The binder covers a mostly helical face of a Verrucomicrobiota response regulator, where greasy side chains lie among polar and positively charged ones. All structures and outcomes here are model predictions, untested by experiment.

Target: MRVLVADDDRDMAAALADCVQACGHEVVDTVTSGGLAVIQSFARHAPDAVLLDILMPRCNGLTVCHALLSRAPKTRVIFISGSVDRVHPFVESCGSVACLSKPVSLIELRAALDAPAE

Starting binder: SKMMQKQMVEYFEKLVEGLKELEEEAKTKEQKEVVAEVVEKPKALLKRLKKAKSEEEMKEIYEASKKLGDKAFKALEN

Co-folded model of the target and the binder:
């Protein structure tokens, strides 16, 4: 899969990108500068999946996810958070949304990326 | 159910907050103006949602929110 990684912590974004590559997938961009940059990178690269830190500075990760899935409902979104309870269950009914806790396990990330579509 | 309604209200409140943050990140006056218009419509949807009496009505409100999400994406993609 072609994967966009978004996390405002540069070390975490690089680590997530390494994990995606270790799972056998391609990283098309890493975004560390906020939700606007995620939207613009998504429009440019048209990725199959997005790894998204729900707690980006200024807390706009959920709104970015809503906008992405409204535009491209088959996109796989994987939230990365300190708590899996932050993703609203109602959003998950409208697209492929998964939630992983920090620190991210390679086994869990592989399972989320390799899951069947729909 | 009342639990689903409460969760959906909380979700919409977070969407409004996040749209205001994206508006602040926007670079151009036109992008800011389009996003500002979009922020007002989720407030109306939130008001409808708090008065919703059926799951079908809540589903209609959620579908309307998707149109706003697509509009926000188009305003900010460049």
């Amino acid at each position: 899969m072609r994967v966009l990684v978004a996390d405002d912590d540069r070390d975490m974004a690089a680590a997530l990108a390494d994990c995606v590559q270790a799972c056998g997938h391609e990283v098309v961009d890493t975004v560390t500068s906020g939700g606007l940059a995620v939207i613009q990178s998504f429009a440019r690269h048209a990725p199959d999946a997005v790894l998204l830190d729900i707690l980006m500075p200024r807390c706009n990760g959920l709104t970015v996810c809503h906008a992405l899935l409204s535009r491209a409902p088959k996109t796989r979104v994987i939230f990365i958070s300190g708590s899996v309870d932050r993703v609203h269950p109602f959003v998950e009914s409208c697209g492929s949304v998964a939630c992983l806790s920090k620190p991210v396990s390679l086994i869990e990330l592989r399972a989320a990326l390799d899951a069947p579509a729909e | 159910s009342k639990m689903m309604q409460k969760q959906m209200v909380e979700y919409f409140e977070k969407l409004v907050e996040g749209l205001k943050e994206l508006e602040e990140e926007a670079k151009t006056k036109e992008q800011k103006e389009v996003v500002a218009e979009v922020v007002e419509k989720p407030k109306a949807l939130l008001k409808r949602l708090k008065k919703a009496k059926s799951e079908e009505e809540m589903k209609e409100i959620y579908e309307a929110s998707k149109k706003l999400g697509d509009k926000a994406f188009k305003a900010l993609e460049n």

The binder, a 78-residue minibinder, meets this face mainly with its first and third helices. Each candidate adds mutations to the running best, initially the starting binder, and is compared with it.

## Candidate 1

Q: Binder Gly18 grazes target Asn60 and Thr63, Lys66 hydrogen-bonds to target Ser70, and Phe73 nestles among target Ile39, Phe42, Ala43, Ala67, Leu68 and Arg71. Does G18N/K66R/F73K improve, impair or maintain binding?

A: It likely impairs it greatly. No reliable complex emerges. Putting a charge in Phe73's greasy pocket is a plausible cause, though not an isolated one.

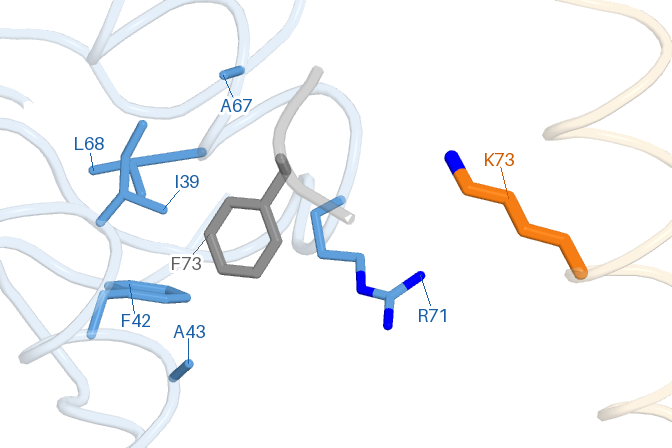
F73K, overlaid on the earlier pose near target Ile39, Phe42 and Leu68, with the old side chain gray, the new orange and target residues blue. Each close-up shows one of several predicted models, with close polar atoms joined by dashes; the description keeps to bonds found in a majority of the models.

## Candidate 2

Q: Binder Glu25 hydrogen-bonds to target Gly35, Leu36 and Asn60, Lys66 bonds to target Ser70, and Asp70 skims target Ser70 and Arg71. May I ask whether E25Q/K66R/D70L loosens the hold?

A: No, the predicted hold is about the same, and the running best stays. Gln25 keeps the Leu36 bond, Arg66 reaches target His66, Leu69 and Ser70, and Leu70 rests against Ser70 and Arg71. Added packing may offset the lost bonds.

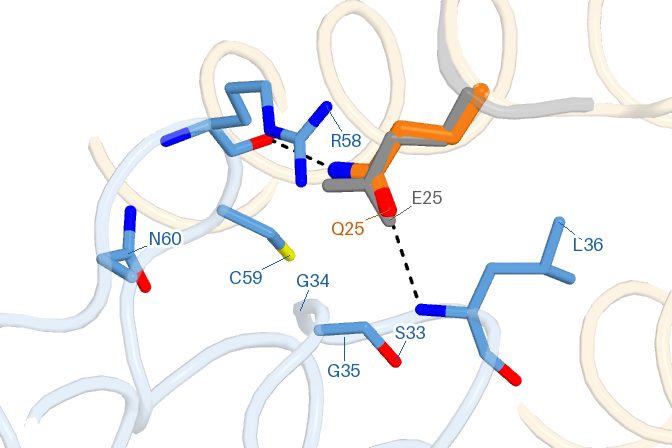
E25Q beside target Gly35, Leu36 and Asn60.

## Candidate 3

Q: Binder Lys27, in a loop, leans on target Leu36, while Glu77 brushes target Ile39, Gln40 and Ala43. What is your best estimate for K27V/E77L?

A: Binding weakens sharply, by this estimate. The binder finds no dependable placement, which such modest contacts do not explain.

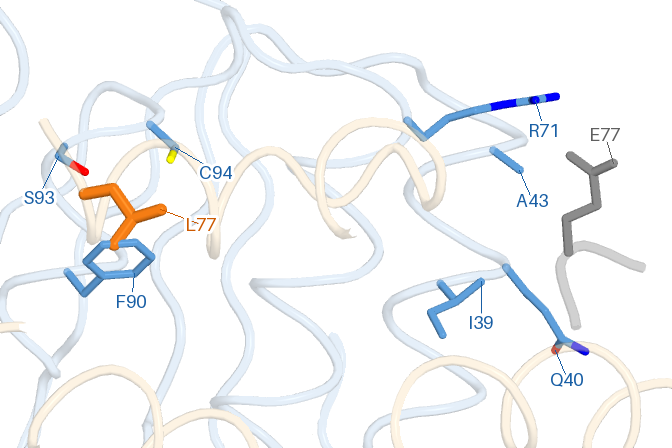
E77L, overlaid on the earlier pose near target Ile39, Gln40 and Ala43.

## Candidate 4

Q: Binder Glu24 has no lasting target contact, Lys66 bonds to target Ser70, and Leu76 lies against target Leu36 and Ile39. Does E24K/K66M/L76V improve, impair or maintain binding?

A: It likely impairs it. Met66 spreads over target His66, Leu69 and Ser70, and Val76 keeps its neighbours and adds a backbone bond to target Gln40. Binder Glu21 loses its bond to target Asn60. Shorter, helix-averse valine may fit less well, but the cause is uncertain.

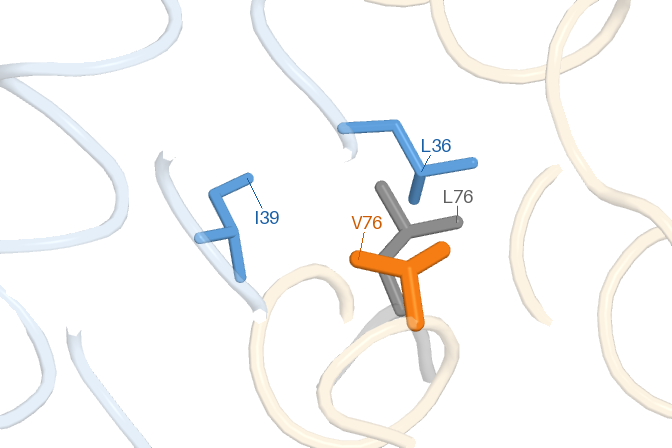
L76V beside target Leu36 and Ile39.

## Candidate 5

Q: Binder Leu22 sits against target Gly35, Ile39 and Asn60, and Lys27 against target Leu36. Does L22K/K27V loosen the hold?

A: Yes, the predicted hold is greatly reduced, with no trustworthy pose. Lysine probably suits Leu22's largely nonpolar site poorly, although K27V also appeared in candidate 3.

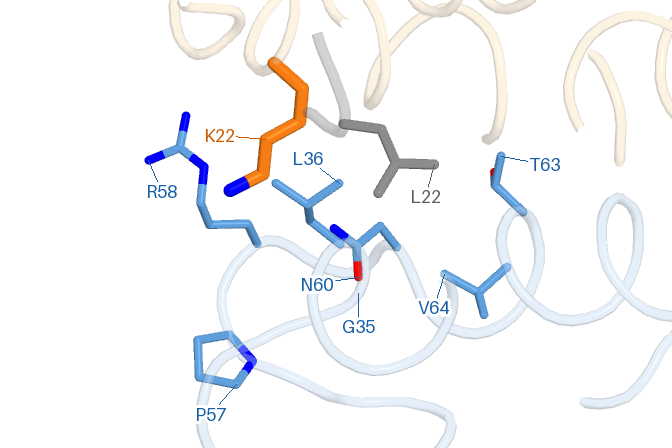
L22K, overlaid on the earlier pose near target Gly35, Leu36 and Asn60.

## Candidate 6

Q: Binder Met8 contacts target His88 and Phe90, Glu21 contacts target Arg58 and Asn60, and Phe73 fills its pocket. Would you expect M8N/E21Y/F73I to strengthen, weaken or preserve binding?

A: I would expect much weaker binding. The model cannot settle on a complex. Isoleucine is greasy but may not replace a broad, flat ring, and the other mutations could contribute.

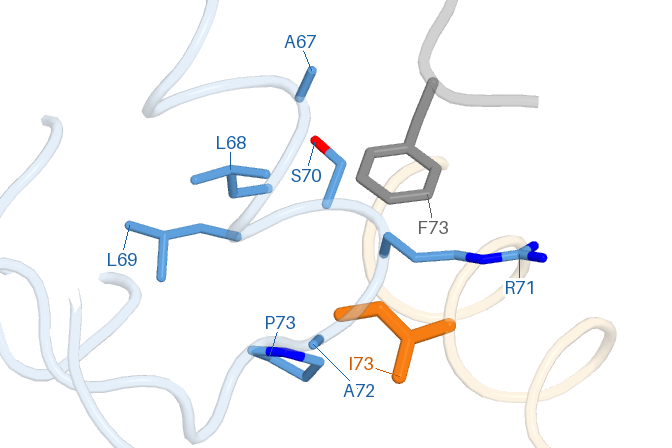
F73I, overlaid on the earlier pose near target Ala67, Leu68 and Arg71.

## Candidate 7

Q: Binder Met8 touches target Phe90 and bonds through its backbone to target His88, while Phe73 occupies the pocket by target Phe42. Estimate the effect of M8I/F73Y.

A: It likely impairs binding. Ile8 keeps Phe90 but loses the His88 bond, and binder Gln7 no longer rests on His88. Tyr73 retains the pocket contacts, though its hydroxyl may be costly to bury.

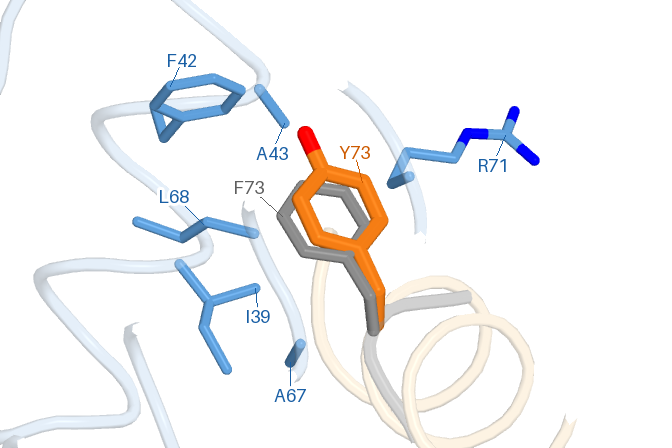
F73Y among target Ile39, Phe42, Leu68 and Arg71.

## Candidate 8

Q: Binder Gly18 lies just off target Asn60 and Thr63, and Phe73 is in its pocket. Does G18N/F73K reduce the hold?

A: Yes, severely, in the prediction, and no credible pose appears. Candidate 1's loss therefore does not require K66R. Either a buried lysine or crowding at position 18 could be responsible.

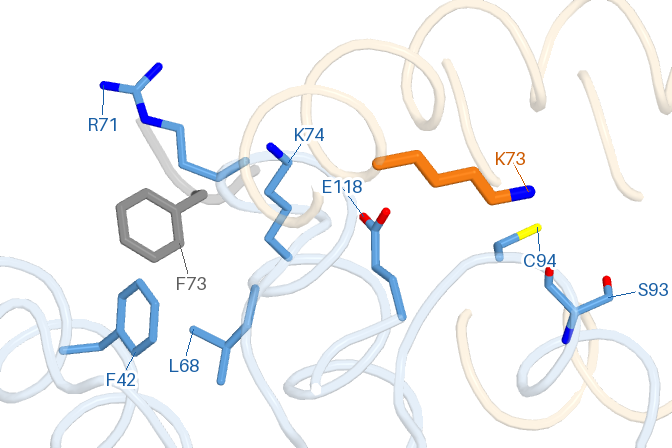
F73K, overlaid on the earlier pose, with target Phe42, Leu68 and Arg71.

## Candidate 9

Q: Binder Leu22 and Phe73 both touch target Ile39, from different helices. What is your best estimate for L22T/F73Y?

A: Binding weakens, by this estimate. Thr22 hydrogen-bonds to target Asn60 but gives up Gly35 and Ile39, and Tyr73 loses target Ala43 and Ala67. The polar gain seems not to repay the lost nonpolar contact.

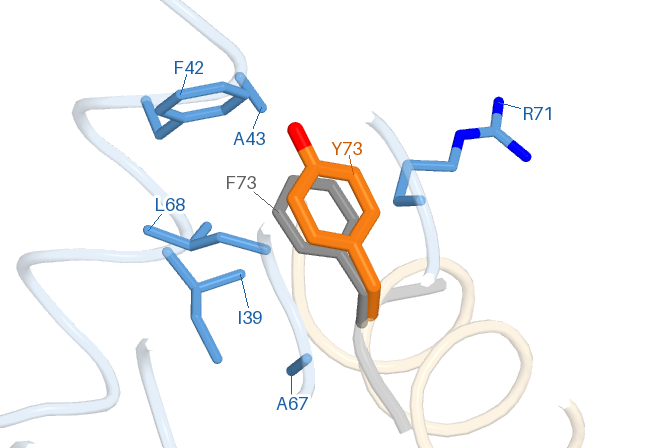
F73Y with target Ile39, Phe42, Ala43 and Ala67.

## Candidate 10

Q: Binder Glu24 stays clear of the target, and Glu77 only skirts target Ile39, Gln40 and Ala43. Does E24D/E77K improve, impair or maintain binding?

A: It likely impairs it greatly, leaving no reliable complex. The contacts offer little explanation. As in candidate 3, a negative charge disappears near target Arg71, which may matter.

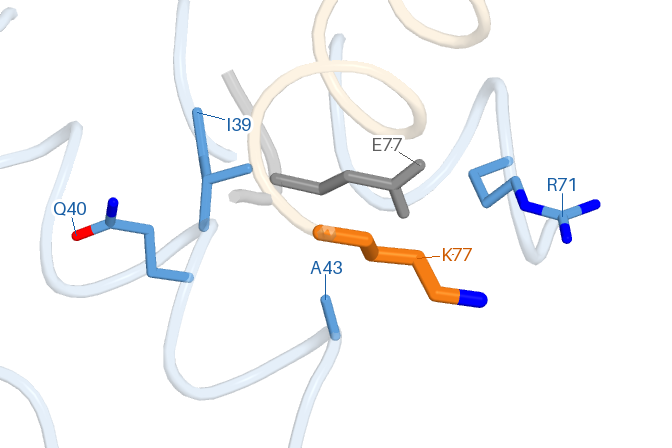
E77K near target Gln40, Ala43 and Arg71.

## Candidate 11

Q: Binder Leu19 touches target Thr63, and Glu24 has no regular partner. May I ask whether L19Y/E24A loosens the hold?

A: No, the predicted hold becomes firmer, and this is the new running best. Tyr19 keeps Thr63 and both touches and hydrogen-bonds to target His66, while binder Tyr11 loses its His66 bond. Ala24 stays off the target. The tyrosine's longer reach is the likelier cause, though alanine may steady the helix.

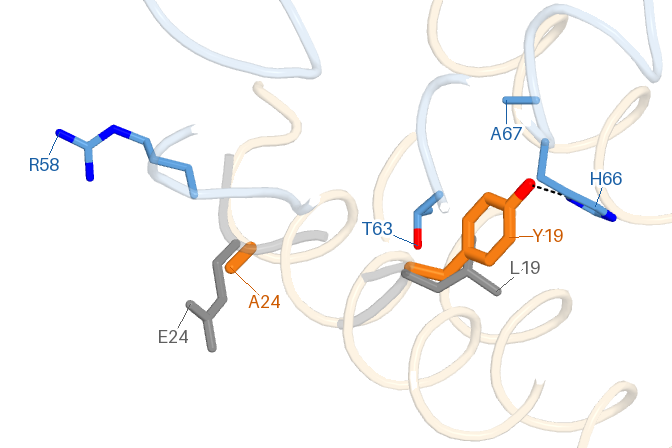
L19Y/E24A with target Arg58, Thr63 and His66.

## Candidate 12

Q: Binder Glu25 bonds to target Leu36's backbone, Glu55 touches target Phe90, and Ser65 bonds to target His66. Would E25R/E55Q/S65K strengthen, weaken or preserve binding?

A: It weakens it, by this estimate. Lys65 still engages His66, but Gln55 leaves Phe90, and Arg25 trades Leu36 for target Arg58. Repulsion between the arginines probably contributes.

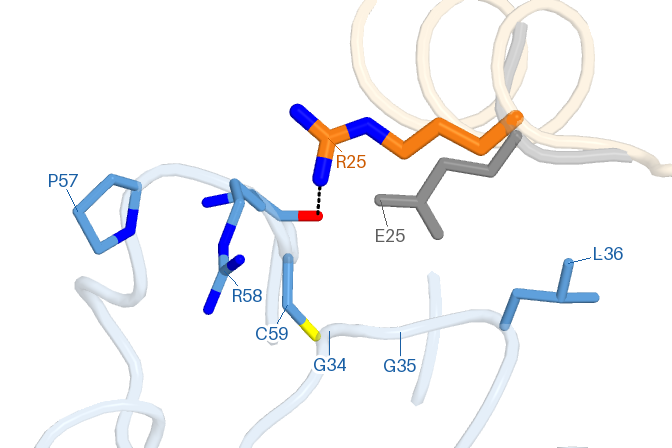
E25R near target Leu36 and Arg58.

## Candidate 13

Q: Binder Gly69 lies just off target His66, Ala67 and Ser70, while Asp70 touches target Ser70 and forms a salt bridge with target Arg71. Estimate the effect of G69L/D70E.

A: It likely impairs binding greatly. Leu69 presses against His66, Glu70 loses the salt bridge, and binder Tyr19 and Leu22 lose their packing against target His66 and Ile39, respectively. Bulk in the glycine's place may wedge the surfaces apart.

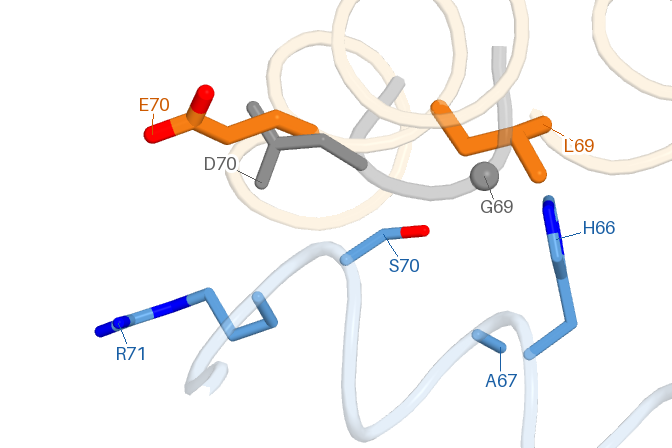
G69L/D70E beside target His66, Ala67, Ser70 and Arg71.

## Candidate 14

Q: Binder Tyr11 lies across target Leu62, His88 and Val91, and Phe73 fills its pocket. Does Y11K/F73D reduce the hold?

A: Yes, the predicted hold is far weaker, with no convincing placement. Charges replace rings at separate, largely nonpolar sites, and either swap could be enough.

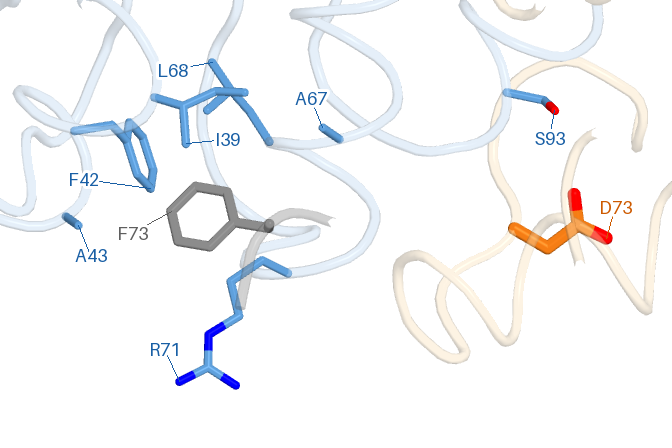
F73D, overlaid on the earlier pose near target Ile39, Phe42 and Leu68.

## Candidate 15

Q: Binder Tyr19 engages target Thr63 and His66, Glu25 bonds to target Leu36, and Asp70 pairs with target Arg71. What is your best estimate for Y19E/E25F/D70E?

A: Binding weakens sharply, by this estimate. Glu19 only grazes Thr63, Phe25 touches target Leu36 and Arg58 without hydrogen-bonding, and Glu70 keeps only target Ser70. Binder Leu22 also leaves target Gly35 and Ile39. These losses probably add up.

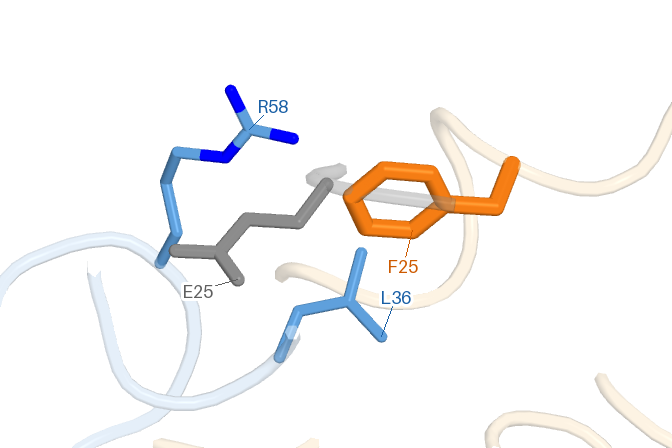
E25F near target Leu36 and Arg58, with the old binder overlaid on the new pose.

## Candidate 16

Q: Binder Glu23 has no stable target contact, and Asp70 makes its salt bridge with target Arg71. Does E23K/D70L improve, impair or maintain binding?

A: It likely improves it, and becomes the running best. Leu70 lies against Arg71, while Lys23 stays off the target. Arginine's long carbon stem can make a good partner for leucine, which may outweigh an exposed salt bridge. Since D70L also featured in the neutral candidate 2, it cannot take sole credit.

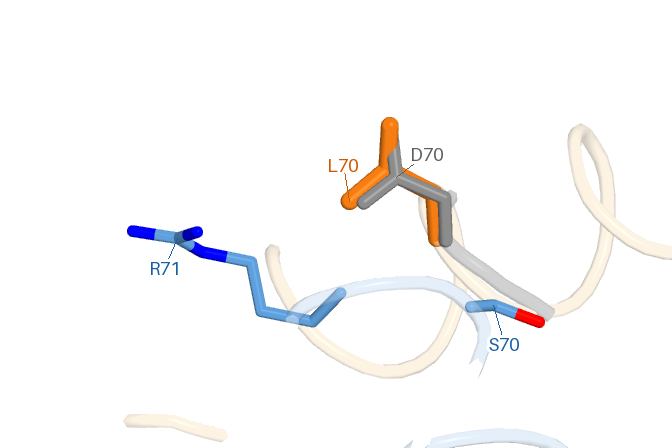
D70L beside target Ser70 and Arg71.

## Candidate 17

Q: Binder Tyr19 and Ser65 both hydrogen-bond to target His66, and Tyr19 also covers target Thr63. Does Y19D/S65A loosen the hold?

A: Yes, the predicted hold falls steeply, and no dependable pose remains. Alanine lacks serine's hydroxyl, and short, charged aspartate probably cannot replace the ring, echoing Glu19 in candidate 15.

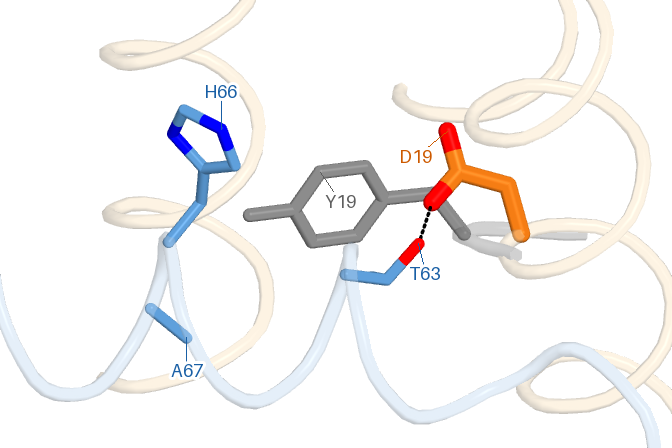
Y19D near target Thr63, His66 and Ala67.

## Candidate 18

Q: Binder Glu25 bonds to the backbone of target Gly35 and Leu36, Pro42 in the middle helix is off the interface, and Lys66 bonds to target Ser70. Would E25Q/P42M/K66M strengthen, weaken or preserve binding?

A: It strengthens it, by this estimate, and becomes the running best. Gln25 touches Leu36 and target Arg58, bonding to the latter's backbone. Met66 keeps the Ser70 bond and covers target His66, Leu69 and Ser70. Met42 makes no lasting contact, but removing a proline may stabilize its helix. E25Q and K66M each appeared earlier without an overall gain, so the credit is unresolved.

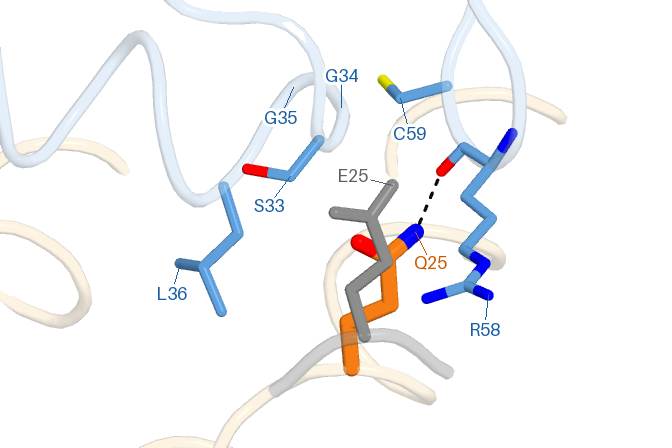
E25Q with target Gly35, Leu36 and Arg58.

## What the target wants

Candidate 18 is the best overall, carrying L19Y/E23K/E24A/E25Q/P42M/K66M/D70L. Its modelled interface is confident, and it is predicted to bind far better than the starting binder.

Final binder: SKMMQKQMVEYFEKLVEGYKELKAQAKTKEQKEVVAEVVEKMKALLKRLKKAKSEEEMKEIYEASMKLGLKAFKALEN

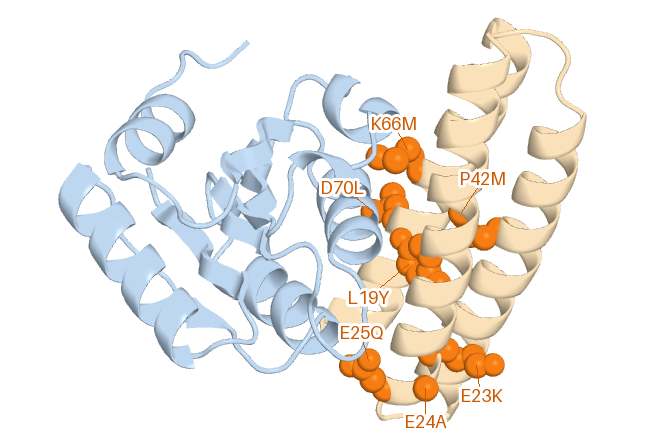
The final complex, with the target pale blue, the binder pale orange and side chains that differ from the start as orange spheres.

Mutations always came in groups, so preferences at single positions are inferences. The predictions favor nonpolar anchors: binder Phe73 among target Ile39, Phe42, Ala43 and Leu68, with binder Leu22 and Leu76 closing around target Ile39. Farther along the face, binder Met8 and Tyr11 cover the target's His88, Phe90 and Val91 patch.

Around target His66, they favor side chains that supply contact surface or hydrogen bonds, namely binder Tyr19, Ser65 and Met66. Toward the edges, they favor binder Leu70 against target Arg71 and neutral, polar Gln25 beside target Leu36 and Arg58.

They disfavor every tested replacement of binder Phe73, even tyrosine, as well as polar residues at position 22, acids at 19, arginine at 25, and larger side chains in place of Gly18 or Gly69. Binder Lys27 and Glu77 also seem best left alone, for reasons their contacts leave unclear.